A minibinder against the head decoration protein of phage P21

The starting design is a helical minibinder of 75 residues that rests its third and fourth helices, and the loop between them, on the head decoration protein of Enterobacteria phage P21.

Target sequence: MVTKTITEQRAEVRIFAGNDPAHTATGSSGISSPTPALTPLMLDEATGKLVVWDGQKAGSAVGILVLPLEGTETALTYYKSGTFATEAIHWPESVDEHKKANAFAGSALSHAALP

Starting binder sequence: SRYYREIRDYLLENGYEDLAKQFAAAYEEVVRNPGADKKQLERILRYYGELFKEGKYVDIQTIRAVIQQLLQLAQ

Predicted structure:
Amino acid sequence: MVTKTITEQRAEVRIFAGNDPAHTATGSSGISSPTPALTPLMLDEATGKLVVWDGQKAGSAVGILVLPLEGTETALTYYKSGTFATEAIHWPESVDEHKKANAFAGSALSHAALP
Amino acid sequence: SRYYREIRDYLLENGYEDLAKQFAAAYEEVVRNPGADKKQLERILRYYGELFKEGKYVDIQTIRAVIQQLLQLAQ
């Protein structure tokens, strides 16, 4: 009998940086491609559907994706409140640091670095 | 599902007995509700089950988030 002794992994997987309630809601999905959990979401002004936050405007991210999507879903579940670990969020490529820091400004969502 | 048992056992083994009881109760509320989206239940359990297997540490807020998601699904 061979016993695996590999116990070394990354220290931990943490989603949250705070203890405030992380409430969820369901919304219409405009996402058509595979999208990981913890992707920031915004409203598409033309359709009113939730899409991946494009990183173009601080304060325009309204939610954080709860579960991964394949891109075929007509609805999605998103966090509408809570304090998330900055490191756990799947940010847009090359997002400006101020837009990232203030992505959720004006909402009940926030994020902070893990200690 | 198998993820239900894996998550419950993880919580018990790591000393989260009260949260494990809350998790089990929330799971049963979803199962007993014929109108609850059982496909969504399996997606939630799979995601967090795999997440817990990847990490050696799961904080209380993440455990509470799973329980809240199940309770919301049971409504």
């Amino acid at each position: 009998m061979v016993t695996k002794t590999i116990t070394e992994q990354r220290a931990e997987v943490r989603i949250f940086a705070g203890n405030d309630p992380a409430h969820t809601a369901t919304g219409s999905s405009g996402i058509s491609s595979p999208t990981p959990a913890l992707t920031p979401l915004m409203l598409d002004e033309a359709t009113g559907k939730l899409v991946v936050w494009d990183g173009q405007k601080a304060g325009s991210a309204v939610g954080i994706l709860v579960l991964p999507l394949e891109g075929t879903e007509t609805a999605l579940t998103y966090y509408k409140s809570g304090t998330f670990a900055t490191e756990a969020i799947h940010w847009p490529e090359s997002v400006d640091e101020h837009k990232k820091a203030n992505a959720f400004a004006g909402s009940a969502l926030s994020h902070a670095a893990l200690p | 599902s198998r993820y239900y048992r894996e998550i419950r056992d993880y919580l018990l083994e790591n000393g989260y007995e009260d949260l494990a009881k809350q998790f089990a109760a929330a799971y049963e509320e979803v199962v007993r509700n014929p109108g609850a989206d059982k496909k969504q239940l399996e997606r939630i359990l799979r995601y967090y089950g795999e997440l817990f297997k990847e990490g050696k540490y799961v904080d209380i807020q993440t455990i509470r988030a799973v329980i809240q998601q199940l309770l919301q699904l049971a409504q």

All structures here are computer models, and every effect on binding is predicted from them rather than measured.

On the binder's third helix, Arg43 and Tyr47 cover target Leu67 and Pro68. In the connecting loop, Asp59 forms a salt bridge with target Arg14. The fourth helix passes target Phe16 and reaches target Thr24. Each candidate derives from the best design so far, called the parent, and residues belong to the binder unless assigned to the target.

1. The first candidate has methionine in place of Thr62, a fourth-helix residue that grazes target Ile15 and Phe16. Predicted binding worsens greatly. Met62 only brushes target Val13 and Phe16, and Gln61 loses its hydrogen bond to the backbone of target Asp20. The longer side chain seems to disturb its neighbour without packing well itself.

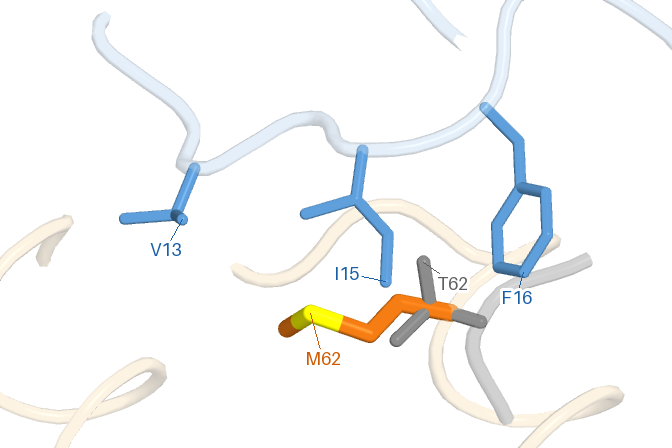
Methionine (orange) in place of Thr62 (gray), with target Val13, Ile15 and Phe16 (blue). Dashes in these pictures mark polar contacts in a single prediction; a bond that most other predictions lack is treated as absent in the text.

2. Tryptophan stands in place of both Arg43 and Asp59, and threonine in place of Lys56. Arg43 hydrogen-bonds to the backbone of target Pro68, Asp59 pairs with target Arg14, and Lys56 grazes target Ala11. The combination is likely a major setback. No reliable pose emerges, perhaps because bulky rings replace two polar anchors.

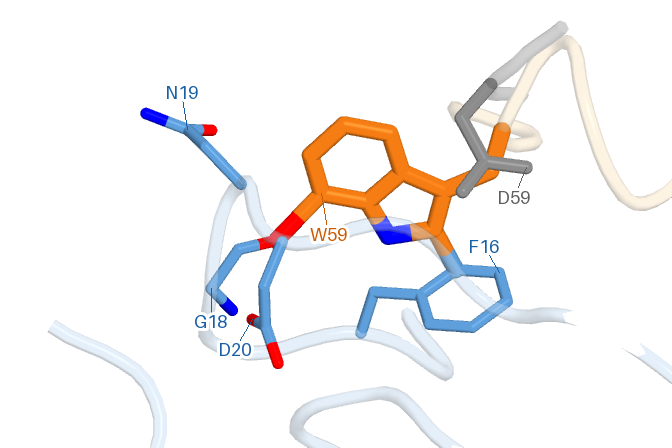
Tryptophan in place of Asp59, with target Phe16, Gly18, Asn19 and Asp20.

3. Phenylalanine appears in place of Arg43 and Tyr47, which both lie against target Leu67, and arginine in place of Tyr57, which rests on target Arg14. These substitutions likely make a far looser binder. Its placement is uncertain, but lost hydrogen bonding and repulsion between arginines are plausible causes.

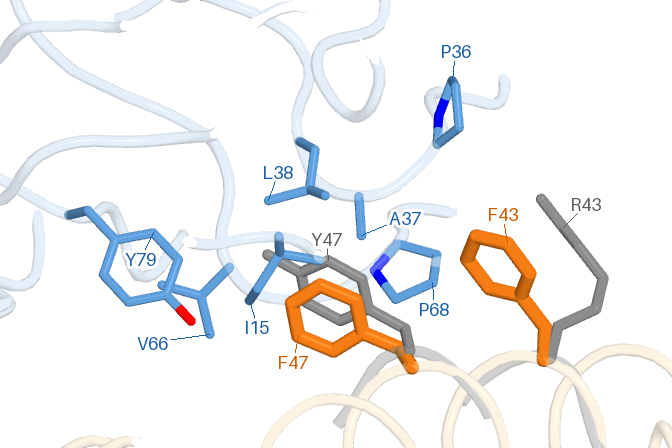
Phenylalanine in place of Tyr47 and Arg43, with target residues including Ala37, Val66 and Pro68.

4. This candidate has valine in place of Ala36, glutamate in place of Lys38 and isoleucine in place of Lys53, all at sites without lasting target contact. The predicted effect on binding is a large reduction. Ile53 meets target Val2, while Asp59 loses its salt bridge and Ala65 leaves target Phe16. Contacts near the target's amino terminus appear to be poor compensation.

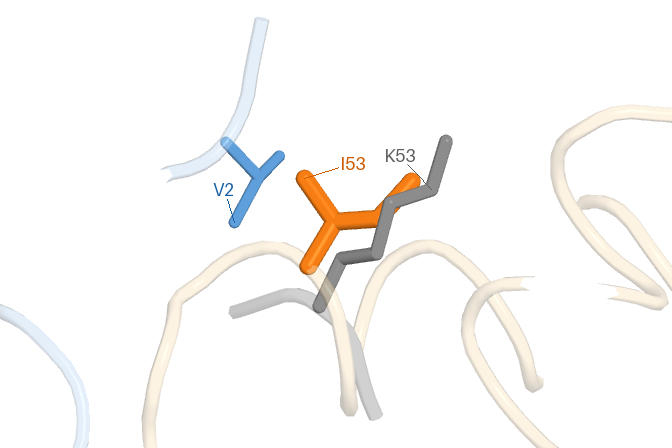
Isoleucine in place of Lys53, with target Val2.

5. The loop takes leucine in place of Gly55, histidine in place of Tyr57 and glutamate in place of Asp59. Gly55 skims target Val13, and the other two engage target Arg14. Modelled binding worsens. Glu59 hydrogen-bonds to the backbone of target Ile15 and Phe16, but the salt bridge disappears, as do Gln61's contacts with target Asn19 and Asp20. The losses may outweigh the gains.

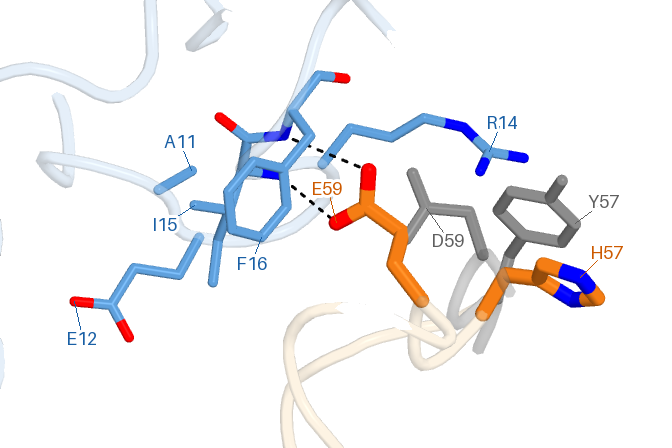
Glutamate in place of Asp59 and histidine in place of Tyr57, with target residues including Arg14, Ile15 and Phe16.

6. Glutamine stands in place of Asp59, the partner of target Arg14, and glutamate in place of Gln68, which grazes target Ala22 from the fourth helix. The pair is likely an improvement, and this candidate becomes the parent. Gln59 lies against target Arg14 and Phe16 and bonds to the backbone of target Ile15 and Phe16, while Glu68 hydrogen-bonds to target His23. Either gain could repay the lost salt bridge.

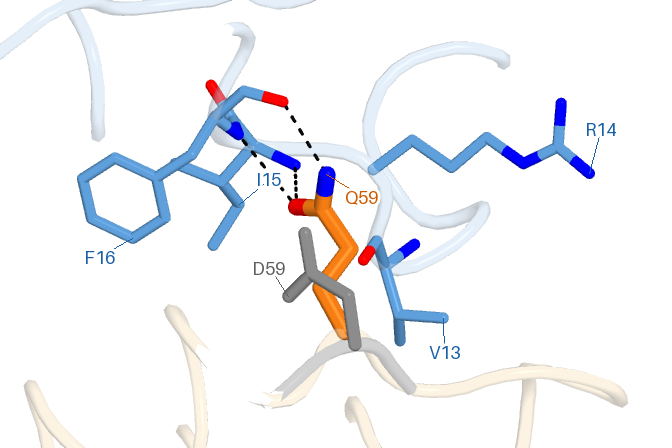
Glutamine in place of Asp59, with target Val13 through Phe16.

7. Next comes glutamine in place of Thr62, still in faint contact with target Ile15 and Phe16. It likely makes a tighter binder and is carried forward. Gln62 settles against both residues and the binder shifts, adding hydrogen bonds from Gln61 and Glu68 to the target backbone at Gly18 and Thr24, although Tyr48 loses its bond to target Tyr79. Since methionine has similar reach, the amide probably matters as well as the length.

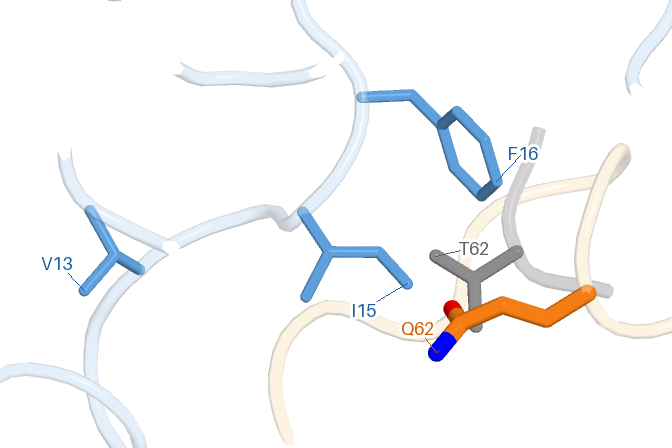
Glutamine in place of Thr62, with target Val13, Ile15 and Phe16.

8. Where the third helix meets the loop, lysine stands in place of Glu54 and serine in place of Gly55. Neither original residue holds the target steadily. The computed effect on binding is a large reduction. Ser55 hydrogen-bonds to target Glu12 and the binder adopts a different pose, possibly because losing glycine alters the turn.

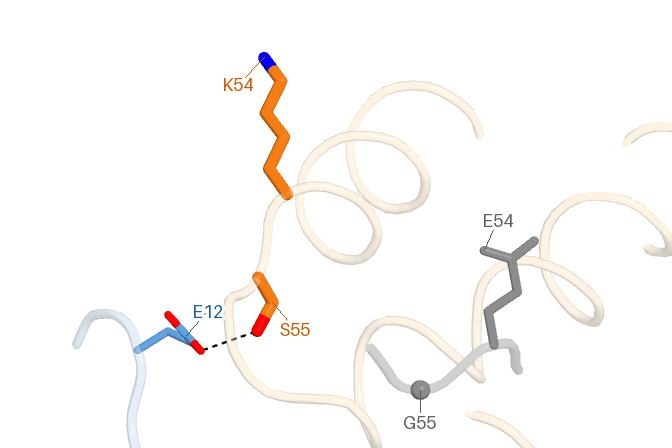
Serine in place of Gly55 and lysine in place of Glu54, with target Glu12.

9. Lysine in place of Glu54, which has no regular target partner, now appears alone. Predicted binding holds, and the parent is retained. Lys54 finds no steady partner either, so the charge reversal seems harmless, which points to serine as the difficulty in candidate 8.

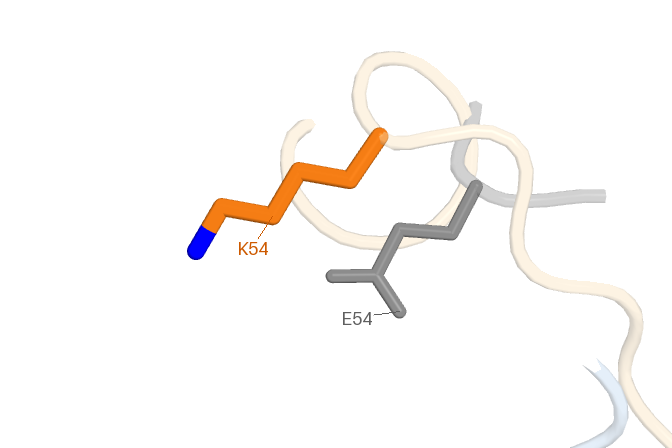
Lysine in place of Glu54, with no target residue near enough to show.

10. This candidate has histidine in place of Lys56, glutamate in place of Gln59 and asparagine in place of Glu68. In the parent, these respectively graze target Ala11, bond to the target backbone at Ile15 and Phe16, and hold target His23 and Thr24. The set is likely a severe setback. No dependable pose is available to explain it, though asparagine may be too short for Glu68's role.

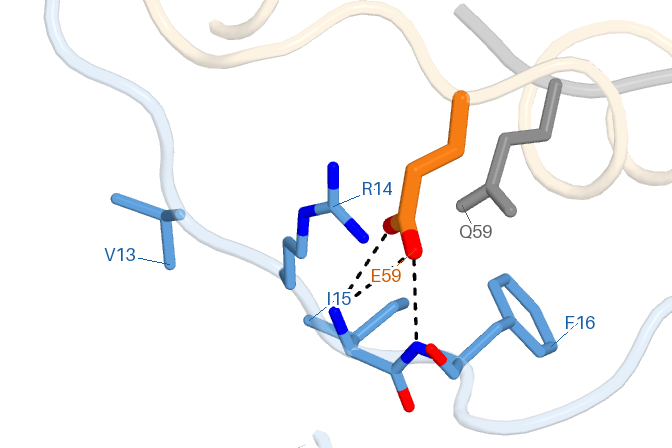
Glutamate in place of Gln59, with target Val13 through Phe16.

11. Tryptophan stands in place of Gln59 and leucine in place of Gln72. Both glutamines bond to the target backbone, the latter at Thr24. The substitutions likely make a much looser binder. The model finds no secure placement, plausibly because neither newcomer can reproduce an amide's hydrogen bonds.

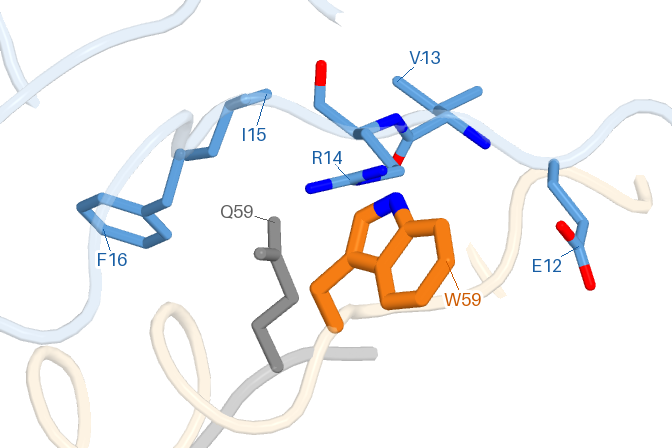
Tryptophan in place of Gln59, with target Glu12 through Phe16.

12. Glutamate appears in place of both Gln59 and Ile60, and threonine in place of Gln62. The glutamines engage target Ile15 and Phe16, whereas Ile60 has no lasting contact. The predicted effect is about neutral, and the parent stays. Glu59 keeps the backbone bonds and adds a salt bridge to target Arg14, which may offset the sparser packing of Thr62.

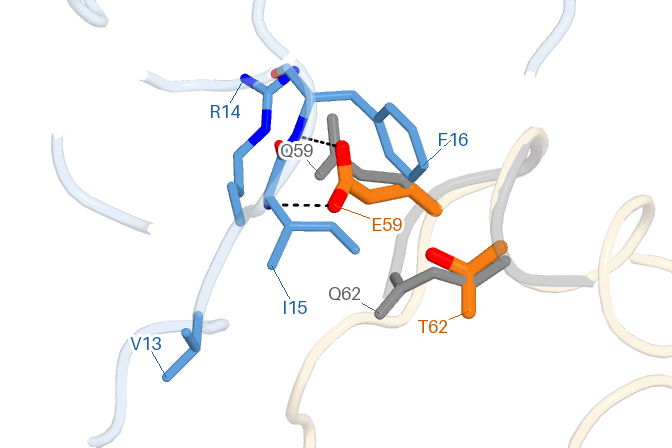
Glutamate in place of Gln59 and threonine in place of Gln62, with target Val13 through Phe16.

13. Lysine in place of Glu54 and serine in place of Gly55, both at unengaged sites, return alongside valine in place of Ala65, which skims target Thr24 and Tyr79 from the fourth helix. Predicted binding improves slightly, and all three enter the parent. Val65 fits against target Ala22 and Tyr79, while Ser55 and Leu51 meet target Val13. Only valine distinguishes this design from candidate 8, so its added nonpolar surface probably steadies a pose that accommodates serine.

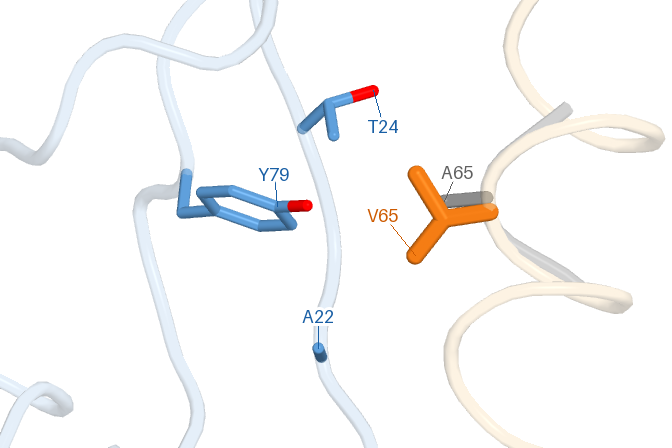
Valine in place of Ala65, with target Ala22, Thr24 and Tyr79.

14. Arginine in place of Leu12 and lysine in place of Glu29, both outside the interface, accompany glutamine in place of Leu51, which leans on target Val13 from the third helix. Together they are likely a setback. Gln51 only brushes target Glu12 and Val13, and Gln72 loses its backbone bond to target Thr24. A new salt bridge from Lys54 to target Glu12 apparently fails to compensate.

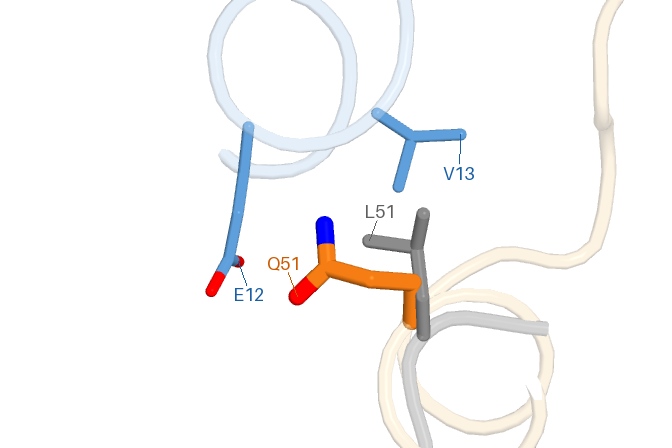
Glutamine in place of Leu51, with target Glu12 and Val13.

15. This candidate has glutamate in place of Gln59, alanine in place of Val65 and aspartate in place of Glu68, whose partners include target Phe16, Tyr79 and His23, respectively. The expected effect on binding is a large reduction. The binder sits differently, with Glu59 paired to target Lys4 and Arg10 and positions 65 and 68 disengaged. Shortening two side chains may release the fourth helix.

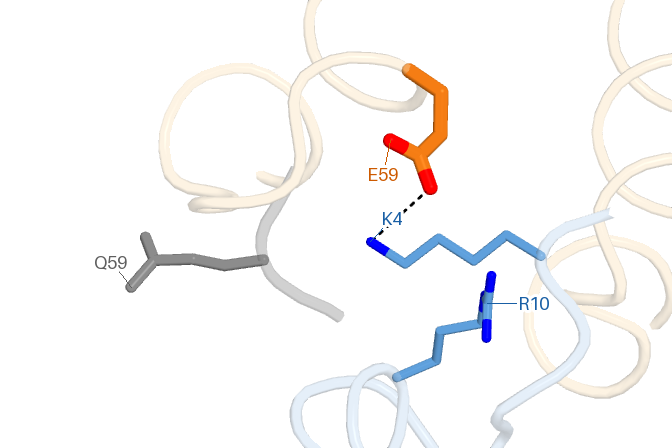
Glutamate in place of Gln59, with target Lys4 and Arg10.

16. Tyrosine stands in place of Leu51, which touches target Val13, and arginine in place of Val65, which touches target Ala22 and Tyr79. Computed binding worsens sharply. No trustworthy pose results, and these nonpolar sites may simply lack room for larger, more polar groups.

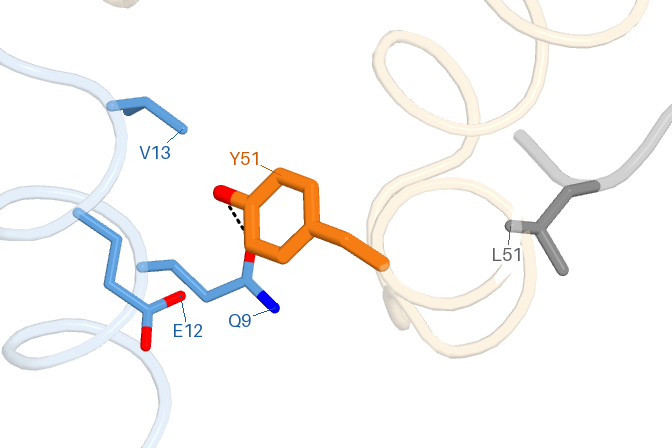
Tyrosine in place of Leu51, with target Gln9, Glu12 and Val13.

17. Valine in place of Gln59, tryptophan in place of Gln62 and tyrosine in place of Val65 alter the face that meets target Arg14 through Phe16, Ala22 and Tyr79. This is likely a major setback. The binder's position is unresolved, but valine has no side-chain hydrogen bonds to offer, and two large rings could crowd the interface.

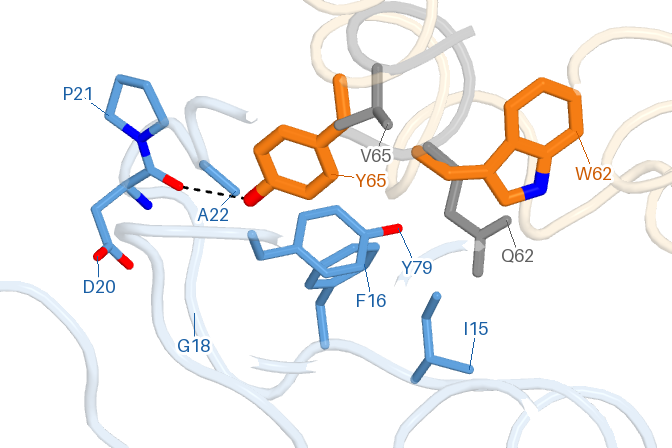
Tyrosine in place of Val65 and tryptophan in place of Gln62, with target residues including Ile15, Phe16, Ala22 and Tyr79.

18. Tryptophan stands in place of Tyr47, which covers target Ala37, Leu67 and Pro68, and histidine in place of Glu68, which bonds to target His23 and Thr24. They likely make a far looser binder. Trp47 keeps the same partners, but of Glu68's hydrogen bonds His68 retains only that to the backbone of target Thr24. Gln61 also loses its bond to target Gly18, so a thinner polar network may be responsible.

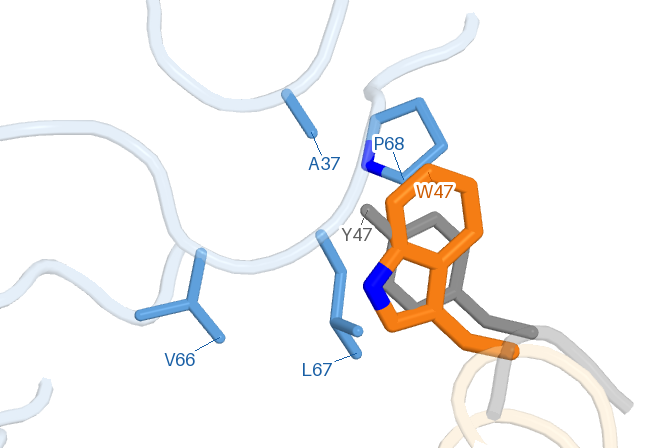
Tryptophan in place of Tyr47, with target Ala37, Val66, Leu67 and Pro68.

19. This candidate has valine in place of Gln40, isoleucine in place of Gln61 and tyrosine in place of Gln62. Gln40 grazes target Leu67, the other two lie against target Phe16, and Gln61 also bonds to target Gly18. The predicted effect on binding is a large reduction. Val40 makes no lasting contact, while Ile61 and Tyr62 still meet target Phe16 but the backbone bond is gone. Packing alone seems insufficient here.

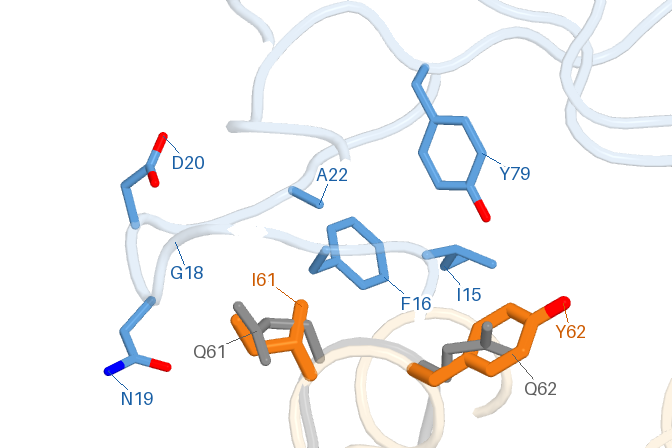
Isoleucine in place of Gln61 and tyrosine in place of Gln62, with target residues including Ile15, Phe16, Gly18 and Asn19.

The best design is candidate 13, which is predicted to bind far better than the start and has a confidently modelled interface. Its accumulated substitutions are Lys54, Ser55, Gln59, Gln62, Val65 and Glu68.

Final binder sequence: SRYYREIRDYLLENGYEDLAKQFAAAYEEVVRNPGADKKQLERILRYYGELFKKSKYVQIQQIRVVIEQLLQLAQ

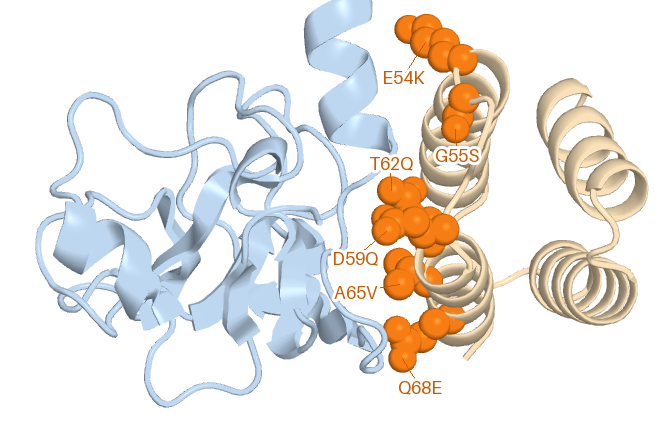
The final complex, with the target pale blue, the binder pale orange and side chains that differ from the start as orange spheres.

The predictions favor a binder that hydrogen-bonds to the target's exposed backbone while packing beside it. Glutamines at binder positions 59, 61 and 62 serve the target loop from Arg14 to Gly18, and glutamate at 59 is tolerated in only one of the combinations tried. Glu68 and Gln72 supply long polar side chains to the target strand at His23 and Thr24, and Arg43 bonds to the backbone of target Pro68. The favored nonpolar contacts are Tyr47 on target Ala37, Leu67 and Pro68, Leu51 on target Val13, and a compact Val65 on target Ala22 and Tyr79.

The predictions disfavor methionine at 62, and serine at 55 without Val65. They also disfavor designs with bulky rings at 43, 59 or 62, large residues at 65, or shorter ones at 68, although these substitutions occur only alongside others and their individual costs remain uncertain.